Biochemist: The target is a bacterial protein containing a Knr4/Smi1-like domain, and the binder is a nanobody.

Target: MLDNKIILEKLNIKKESKFYEYFSKYSGFDNEQEGYDEVYSLDEILADNDSDCYWCDEFPDIQKKYLKISSIEGEGSYFYSISDDAVYDVSWNEMDDLMSGNLKPRWESFSSFERELNGES

Starting nanobody: EVQLVESGGGVVQPGGSLRLSCAASGSINGRYLMAWYRQAPGKQRELVALILSSGWTYSADSVKGRFTISRVNAKDTVYLQMNSLRPEDTALYYCYMITVSRRPISKYWGQGTLVTVSS

The predicted pose of the binder on its target:
């Protein structure tokens, strides 16, 4: 079993967040519902949010604010806001809007995201 | 496609040492996570240690101070140095790799190498 608390600390996740609460108990999602990007397990989040990541080359401060939490599906991915405990559904052409604060989260809390992905919306 | 080949397993007395190797074949053109998992008879597979391509490492509490994961920079090979081995370390040890690119993440498992610690 992955030591989720060490990974969450490595990723700078706030201990009071719903993200922390979820990944303290679970390692991922089933990804069985249609209409959603494939959401990463915690080890995949760790792997794709390491330093010098491919998706963050053009956005030098992005790793201070966001984690990419889904695979690339078509033109974008889901991004988790560390400060807001919220999830954005972001097309790559919207990355400037995300960084400037001109994009609204698709899910205003991680718990809303998690319930919807697990079929409890 | 990536294939993972483990080697270095064997039989050793308590207190002994072994070094496991995991060689990744194929072209790895990105960031990665490589890890060692183990599975003892009748138990669930558990993480032992991991290393990111950035060099960050983690080891499980049960092996901390005794096992060290490392990597050869010029090769896609990771090692698990296992010191002060105990009978409870007896398990099938698997190499695991996540490759990261602009495409969907890919995951790979090796076939495993057996480590037996017995007197």
């Amino acid at each position: 079993m992955l030591d989720n608390k060490i990974i969450l600390e490595k990723l700078n996740i706030k201990k009071e967040s719903k993200f922390y609460e979820y990944f303290s108990k679970y390692s991922g999602f089933d990804n069985e519902q249609e209409g959603y990007d494939e959401v990463y397990s915690l080890d995949e989040i760790l792997a794709d949010n390491d330093s010098d990541c491919y998706w963050c080359d053009e956005f030098p401060d992005i790793q201070k604010k966001y984690l990419k939490i889904s695979s690339i599906e078509g033109e974008g991915s889901y991004f988790y806001s560390i400060s807001d405990d919220a999830v954005y559904d972001v097309s790559w052409n919207e990355m400037d809007d995300l960084m400037s604060g001109n994009l609204k989260p698709r899910w205003e809390s991680f718990s809303s995201f998690e319930r919807e992905l697990n079929g409890e919306s | 496609e990536v294939q993972l080949v483990e080697s270095g397993g064997g039989v050793v007395q308590p207190g002994g040492s072994l070094r496991l190797s995991c060689a990744a074949s194929g072209s790895i053109n990105g960031r990665y996570l490589m890890a060692w998992y183990r599975q003892a008879p009748g138990k669930q597979r558990e993480l032992v240690a991991l290393i990111l391509s950035s060099g960050w490492t983690y080891s499980a509490d049960s092996v901390k101070g005794r096992f060290t994961i490392s990597r050869v920079n010029a090769k896609d090979t990771v090692y698990l140095q296992m010191n002060s081995l105990r009978p409870e370390d007896t398990a099938l040890y698997y190499c695991y790799m996540i490759t990261v690119s602009r495409r969907p993440i890919s995951k790979y498992w090796g076939q495993g190498t057996l480590v037996t610690v017995s007197s």

Where do they meet?

Structural biologist: Numbering each chain sequentially, the nanobody covers the target's acidic helix around Asp43 to Asp48, the following loop through Tyr54, and the N-terminal region around Ile6. Every structure and effect here is computed, not measured.

Biochemist: Relative to the starting nanobody, our incumbent, would glutamate in place of Leu33 and arginine in place of Lys107 raise or lower predicted binding?

Structural biologist: Lower it sharply. In CDR1, Leu33 rests on target Leu46 and Ala47; glutamate loses Leu46 and approaches Asp50, probably causing repulsion. CDR3's Arg107 adds a salt bridge to target Glu38, but the pair is dropped.

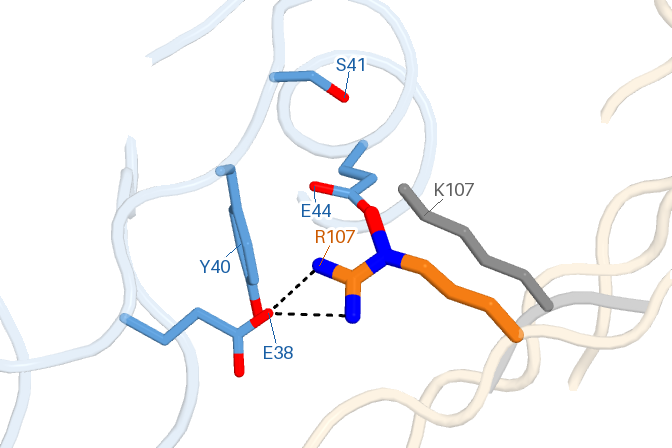
Arginine in place of Lys107 near target Glu38 and Glu44, with the old side chain gray, the new orange and the target's residues blue. Throughout, dashed lines are the polar contacts of just the one model drawn; some don't hold up in repeat predictions, and the text doesn't count them.

Biochemist: Would serine in place of Asn29 and leucine in place of Tyr58 tighten or loosen the grip?

Structural biologist: Tighten it, in the prediction, making this the incumbent. CDR2's position 58 trades a hydrogen bond to target Asp3 for wider hydrophobic contact, spanning Leu2, Ile6 and Ile7. That plausibly explains the gain, though Ser29, without a stable partner, may contribute.

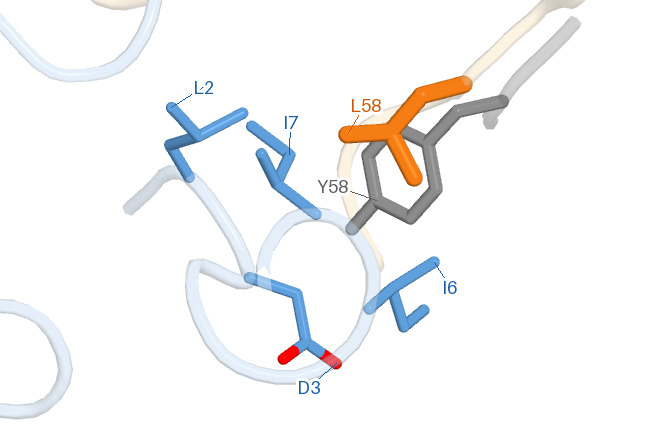
Leucine in place of Tyr58, beside target Leu2, Asp3, Ile6 and Ile7.

Biochemist: Do valine in place of Ile28, threonine in place of Ser101 and tyrosine in place of Arg103 improve or worsen binding?

Structural biologist: Neither; the prediction looks neutral, so the incumbent stays. Tyr103 reaches target Ile72, while Val28 and Thr101 make no lasting contact.

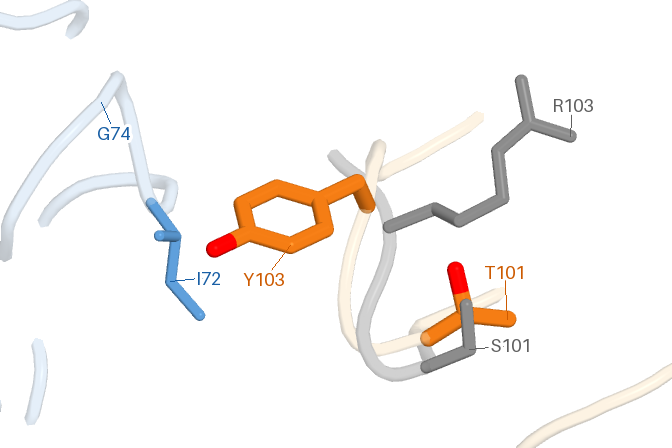
Tyrosine in place of Arg103 and threonine in place of Ser101, near target Ile72.

Biochemist: Suppose we had isoleucine in place of both Leu33 and Val100, and threonine in place of Ser53. A poorer binder?

Structural biologist: Yes, predicted to be far poorer. Thr53 gains a backbone hydrogen bond to target Asp50, but Ile100 swaps target Asp48 for Tyr54, and binder Ile98 loses Asp43 and Ala47. The reshaped side chains may unsettle CDR3 on the helix.

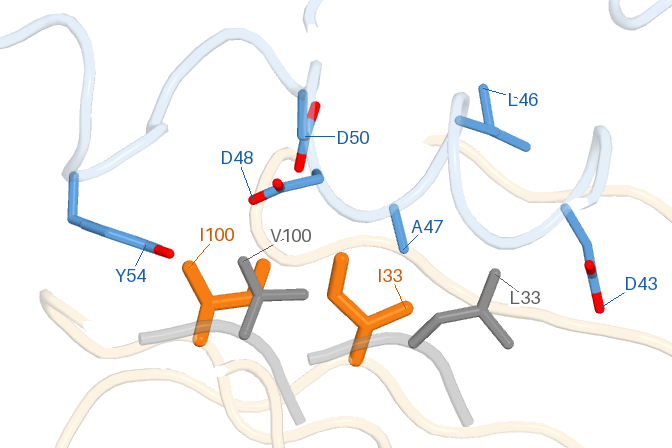
Isoleucine in place of Val100 and Leu33, near target Ala47, Asp48 and Tyr54.

Biochemist: Does the mutant with phenylalanine in place of Leu33, isoleucine in place of Val100 and proline in place of Arg102 bind more tightly?

Structural biologist: No, much less tightly, as modelled. Positions 33 and 100 still meet target Ala47, where extra bulk may fit badly, and proline abandons the arginine's contact with target Tyr54.

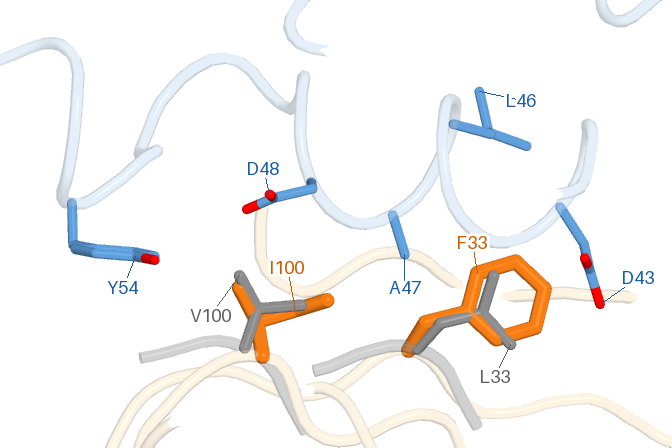
Isoleucine in place of Val100 and phenylalanine in place of Leu33, around target Ala47.

Biochemist: Would isoleucine in place of Leu33, arginine in place of Tyr96 and asparagine in place of Pro104 raise or lower binding?

Structural biologist: Lower it greatly, the prediction says, although Arg96 forms a salt bridge with target Asp43. Asn104 loses proline's faint contacts, and binder Trp56 leaves target Leu46. Position 33 is a recurring suspect, but never changes alone.

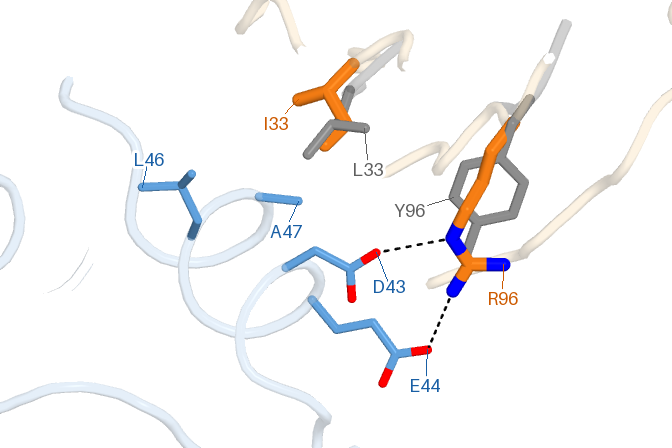
Isoleucine in place of Leu33 and arginine in place of Tyr96, near target Asp43 and Ala47.

Biochemist: Would valine in place of Ser101 and methionine in place of Arg102 tighten or loosen the grip?

Structural biologist: Loosen it, in the model. Methionine retains target Tyr54 but removes positive charge beside an acidic surface, and binder Trp56 loses target Ile6. The cause remains unclear.

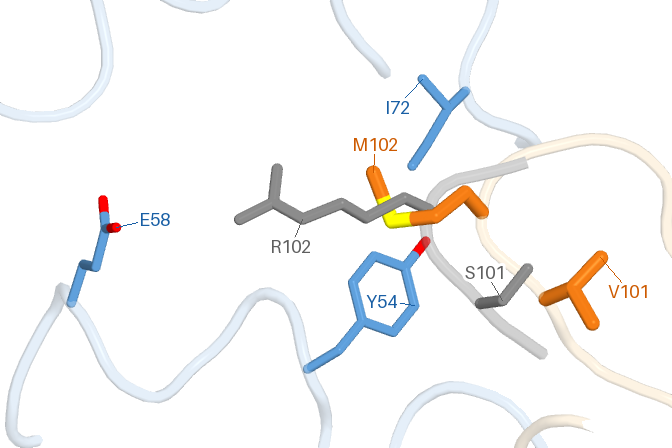
Methionine in place of Arg102 and valine in place of Ser101, near target Tyr54.

Biochemist: Can you tell me whether histidine in place of Arg31, isoleucine in place of Val100 and phenylalanine in place of Ile105 improve or worsen binding?

Structural biologist: They worsen predicted binding greatly. CDR1's Arg31 forms a salt bridge with target Asp52 and lies against Tyr54; histidine does neither. Phe105 adds target Asp48, but binder Ile98 loses Ala47, perhaps crowded by the larger neighbours.

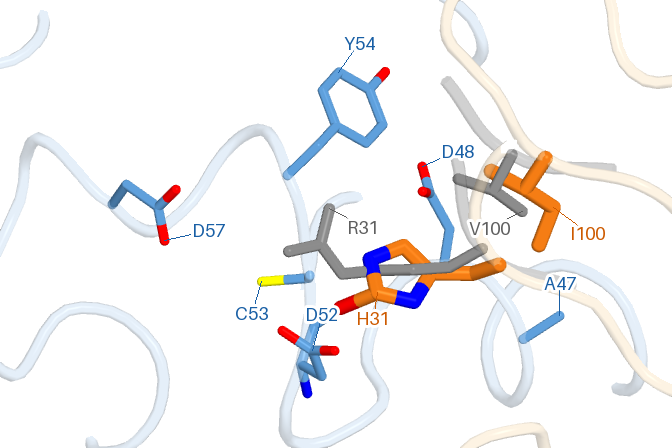
Histidine in place of Arg31 and isoleucine in place of Val100, near target Ala47, Asp52 and Tyr54.

Biochemist: Suppose aspartate were in place of Leu33 and alanine in place of Val100. Would binding suffer?

Structural biologist: Yes, severely in the prediction, which finds no reliable bound arrangement. Both original residues cover target Ala47, so charging one and shrinking the other probably undermines that hydrophobic patch.

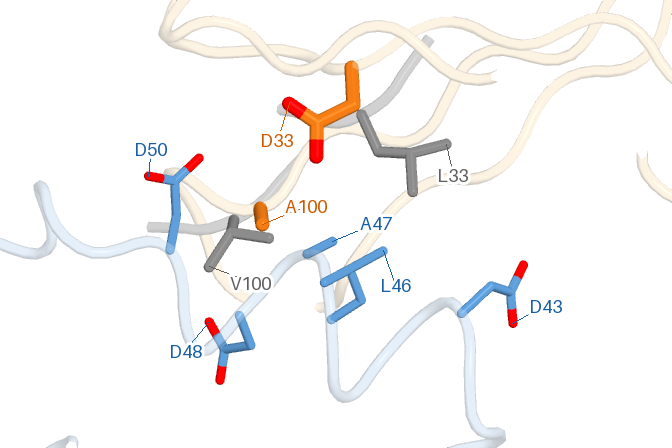
Alanine in place of Val100 and aspartate in place of Leu33, near target Ala47 and Asp50.

Biochemist: With asparagine in place of both Arg31 and Lys107, and phenylalanine in place of Leu52, is binding tighter?

Structural biologist: No, it is predicted to be far weaker, and the docking is too uncertain to read. Asparagines cannot reproduce the salt bridges to target Asp52 and Glu44, which may matter, as may the added bulk beside target Leu46.

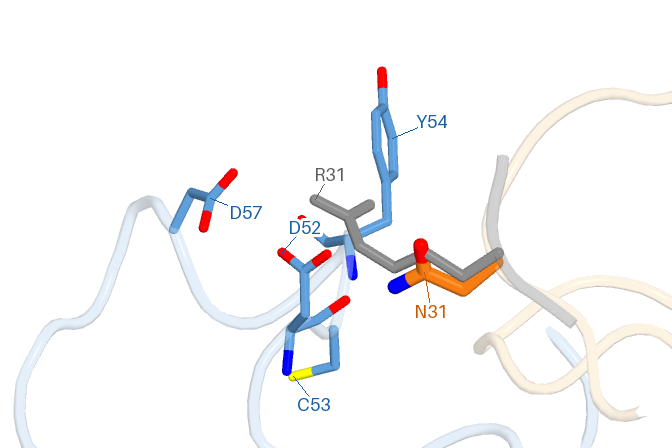
Asparagine in place of Arg31, overlaid on the earlier design's pose near target Asp52 and Tyr54.

Biochemist: Would aspartate in place of Leu52, leucine in place of Ile98 and tyrosine in place of Arg102 raise or lower binding?

Structural biologist: A steep fall is predicted. Leu98 and Tyr102 keep the same partners, but CDR2's new aspartate loses target Leu46 and sits near Asp50. Repulsion could explain why binder Ser54 stops hydrogen bonding to Asp50.

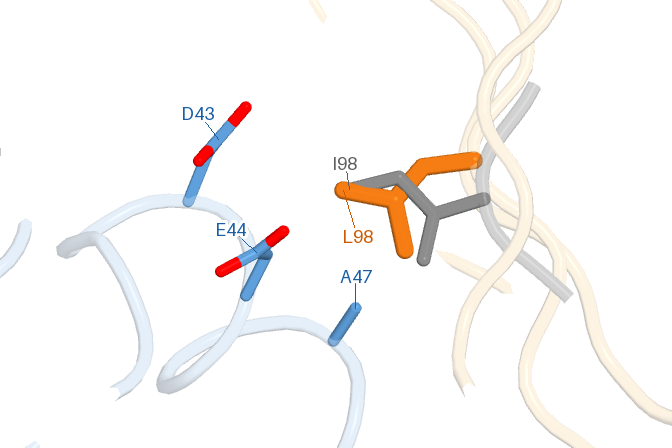
Leucine in place of Ile98, against target Asp43, Glu44 and Ala47.

Biochemist: Would tyrosine in place of Arg31, arginine in place of Leu58 and glycine in place of Tyr96 tighten or loosen the grip?

Structural biologist: Loosen it drastically, by prediction, leaving no trustworthy placement. Plausibly, it hurts to remove the charge facing target Asp52 while adding one beside hydrophobic Ile6 and Ile7.

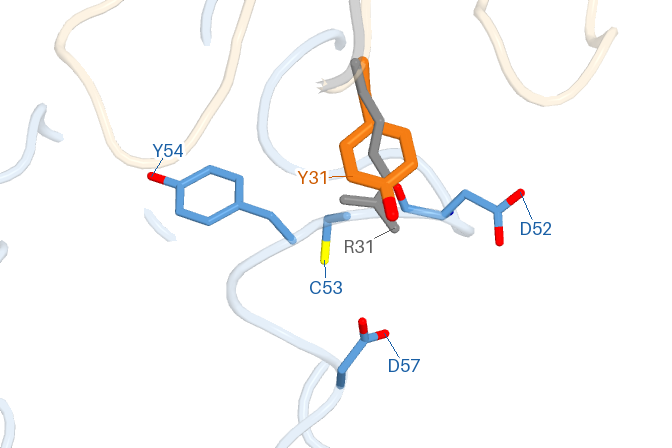
Tyrosine in place of Arg31, near target Asp52, Cys53 and Tyr54.

Biochemist: Does leucine in place of both Ser54 and Ile105 improve or worsen binding?

Structural biologist: It worsens computed binding. Leu105 still meets target Tyr40 and Glu44. Leu54 touches target Asp50 and Asp52 without serine's hydrogen bonds to Asp50, the likelier cost.

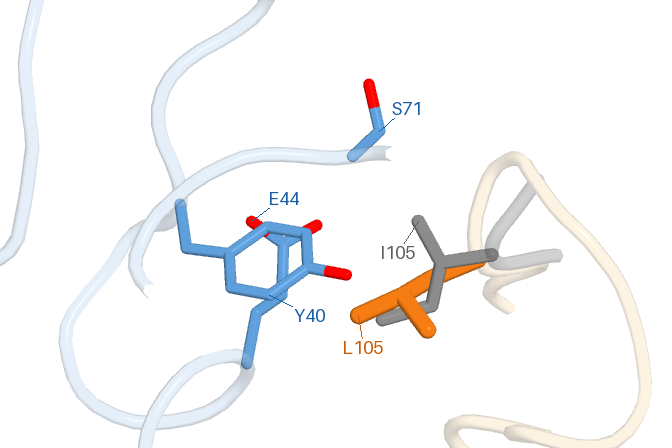
Leucine in place of Ile105, beside target Tyr40 and Glu44.

Biochemist: Suppose we had glycine in place of Ser54, methionine in place of Tyr96 and alanine in place of Ser101. A poorer binder?

Structural biologist: Yes, poorer in the model. Ala101 gains a backbone hydrogen bond to target Tyr54, and Met96, like tyrosine, only grazes Asp43. Glycine loses the bonds to target Asp50, again suggesting serine's hydroxyl matters.

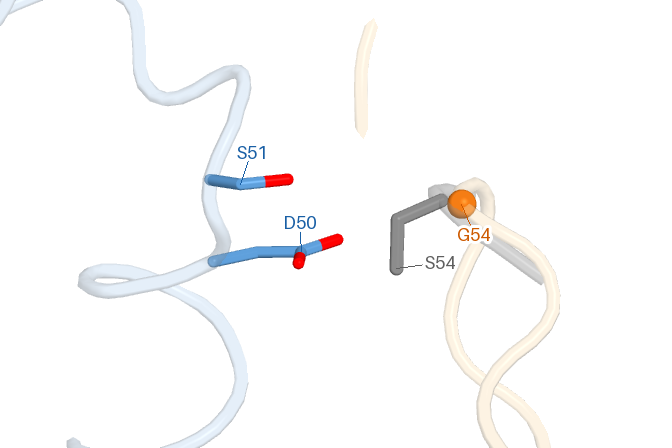
Glycine in place of Ser54, near target Asp50 and Ser51.

Biochemist: Does the mutant with methionine in place of Arg31 and arginine in place of Leu52 bind more tightly?

Structural biologist: No, about as tightly, as predicted, so the incumbent stays. Methionine gives up the salt bridge to target Asp52, while Arg52 makes one with Asp50 and hydrogen bonds to Leu46's backbone, despite nearby Lys10. Gain and loss may cancel.

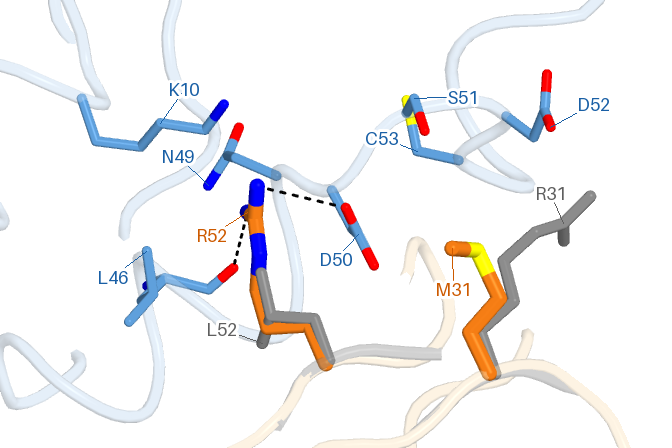
Methionine in place of Arg31 and arginine in place of Leu52, near target Leu46, Asp50 and Asp52.

Biochemist: Would isoleucine in place of Arg31 and lysine in place of Ile98 raise or lower binding?

Structural biologist: Lower it substantially, the model suggests. Lys98 pairs with target Asp43 and Glu44, but positions 98 and 100 both lose Ala47, and Ile31 disengages. The new salt bridges apparently cannot compensate.

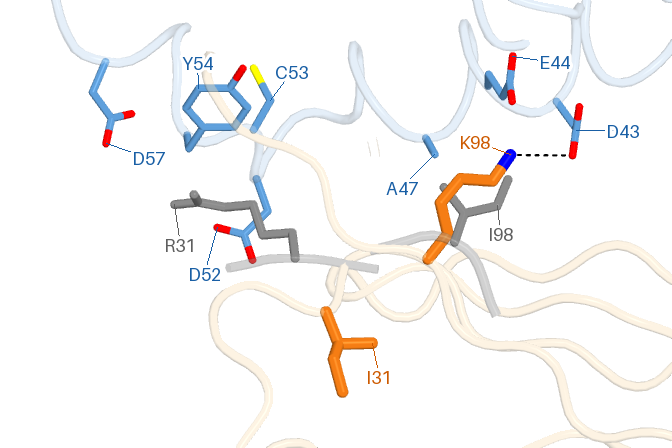
Lysine in place of Ile98 and isoleucine in place of Arg31, near target Asp43, Glu44 and Asp52.

Biochemist: Would phenylalanine in place of Arg102, glycine in place of Pro104 and valine in place of Ile105 tighten or loosen the grip?

Structural biologist: Tighten it, in the prediction, giving a new incumbent. Phe102 extends from target Tyr54 to Ile72 and Trp92, a hydrophobic cluster, while Val105 keeps isoleucine's partners. Glycine may let CDR3 settle, since the backbones of binder Val100 and Arg103 now hydrogen bond to Tyr54 and Ile72, respectively. The three edits share the credit.

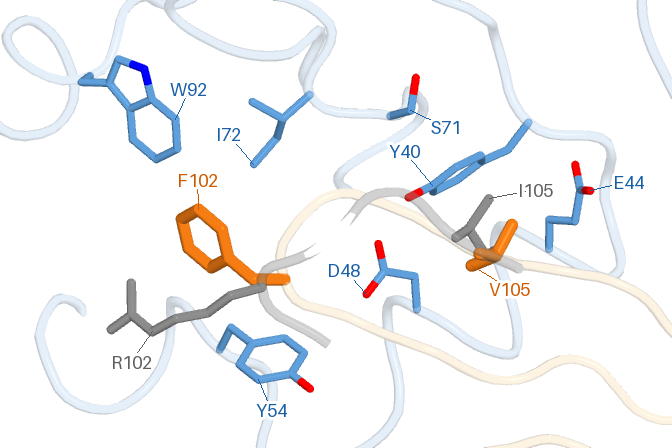
Phenylalanine in place of Arg102 and valine in place of Ile105, near target Tyr40, Tyr54, Ile72 and Trp92.

Biochemist: Do tryptophan in place of Leu50 and glutamine in place of Arg103 improve or worsen binding?

Structural biologist: They worsen it markedly, as computed. Beyond target Leu46, Trp50 reaches Ile7 and Asp43, possibly displacing its CDR2 neighbours: Trp56 loses Leu46 and Leu58 loses Ile7. Gln103 also forfeits the hydrogen bonds to target Ile72.

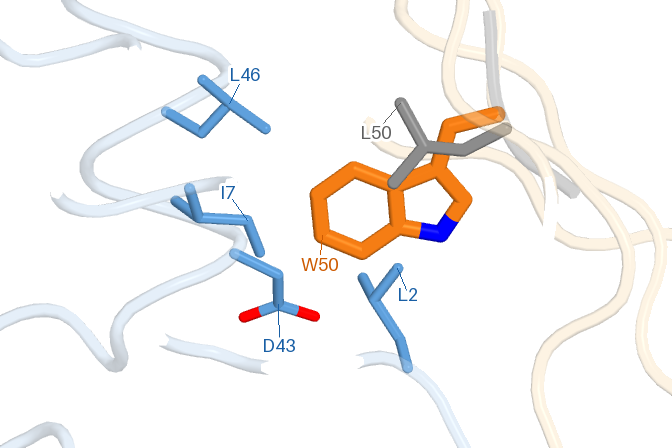
Tryptophan in place of Leu50, near target Ile7, Asp43 and Leu46.

Biochemist: Suppose we had threonine in place of Ser101, tyrosine in place of Phe102 and proline in place of Val105. Would binding suffer?

Structural biologist: Yes, it is predicted to weaken. Tyr102 loses target Tyr54 and Trp92, and CDR3's backbone bonds to Tyr54 and Ile72 disappear. The added hydroxyl may fit poorly, or proline may distort the loop.

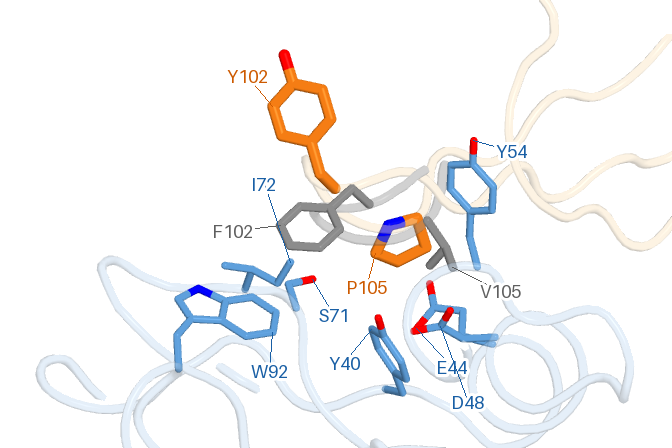
Proline in place of Val105 and tyrosine in place of Phe102, near target Tyr40, Tyr54, Ile72 and Trp92.

Biochemist: Which design is best overall?

Structural biologist: The incumbent carrying Ser29, Leu58, Phe102, Gly104 and Val105. It has a confidently modelled interface and is predicted to bind far better than the start.

Final nanobody: EVQLVESGGGVVQPGGSLRLSCAASGSISGRYLMAWYRQAPGKQRELVALILSSGWTLSADSVKGRFTISRVNAKDTVYLQMNSLRPEDTALYYCYMITVSFRGVSKYWGQGTLVTVSS

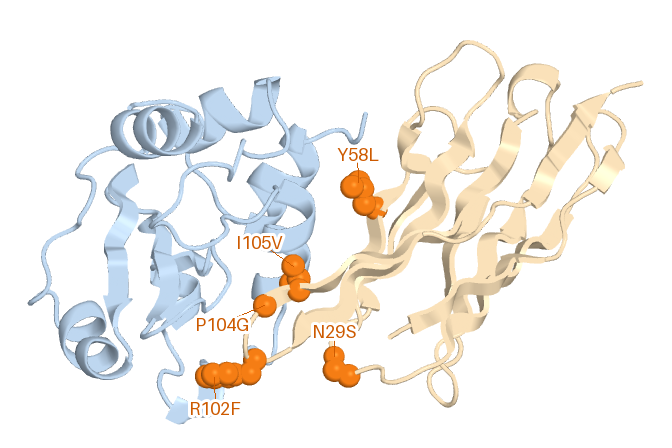
The final complex, with the target pale blue, the binder pale orange and side chains differing from the start as orange spheres.

Biochemist: What does this target want from a binder?

Structural biologist: The predictions favor a snug hydrophobic centre: binder Leu33, Leu50, Ile98 and Val100 over the helix bearing target Leu46 and Ala47. On either side, they favor Trp56 and Leu58 against the target's N-terminal helix, and Phe102, in a flexible loop, against target Tyr54, Ile72 and Trp92.

Around that centre, they favor binder Ser54 hydrogen bonding to target Asp50, Lys107 pairing with Glu44, and Arg31 beside Asp52, though methionine there is tolerated alongside Arg52. They disfavor acidic residues near target Asp50, extra bulk in the centre, and trading hydrophobic contact for salt bridges. Since the edits come in groups, each preference remains an inference.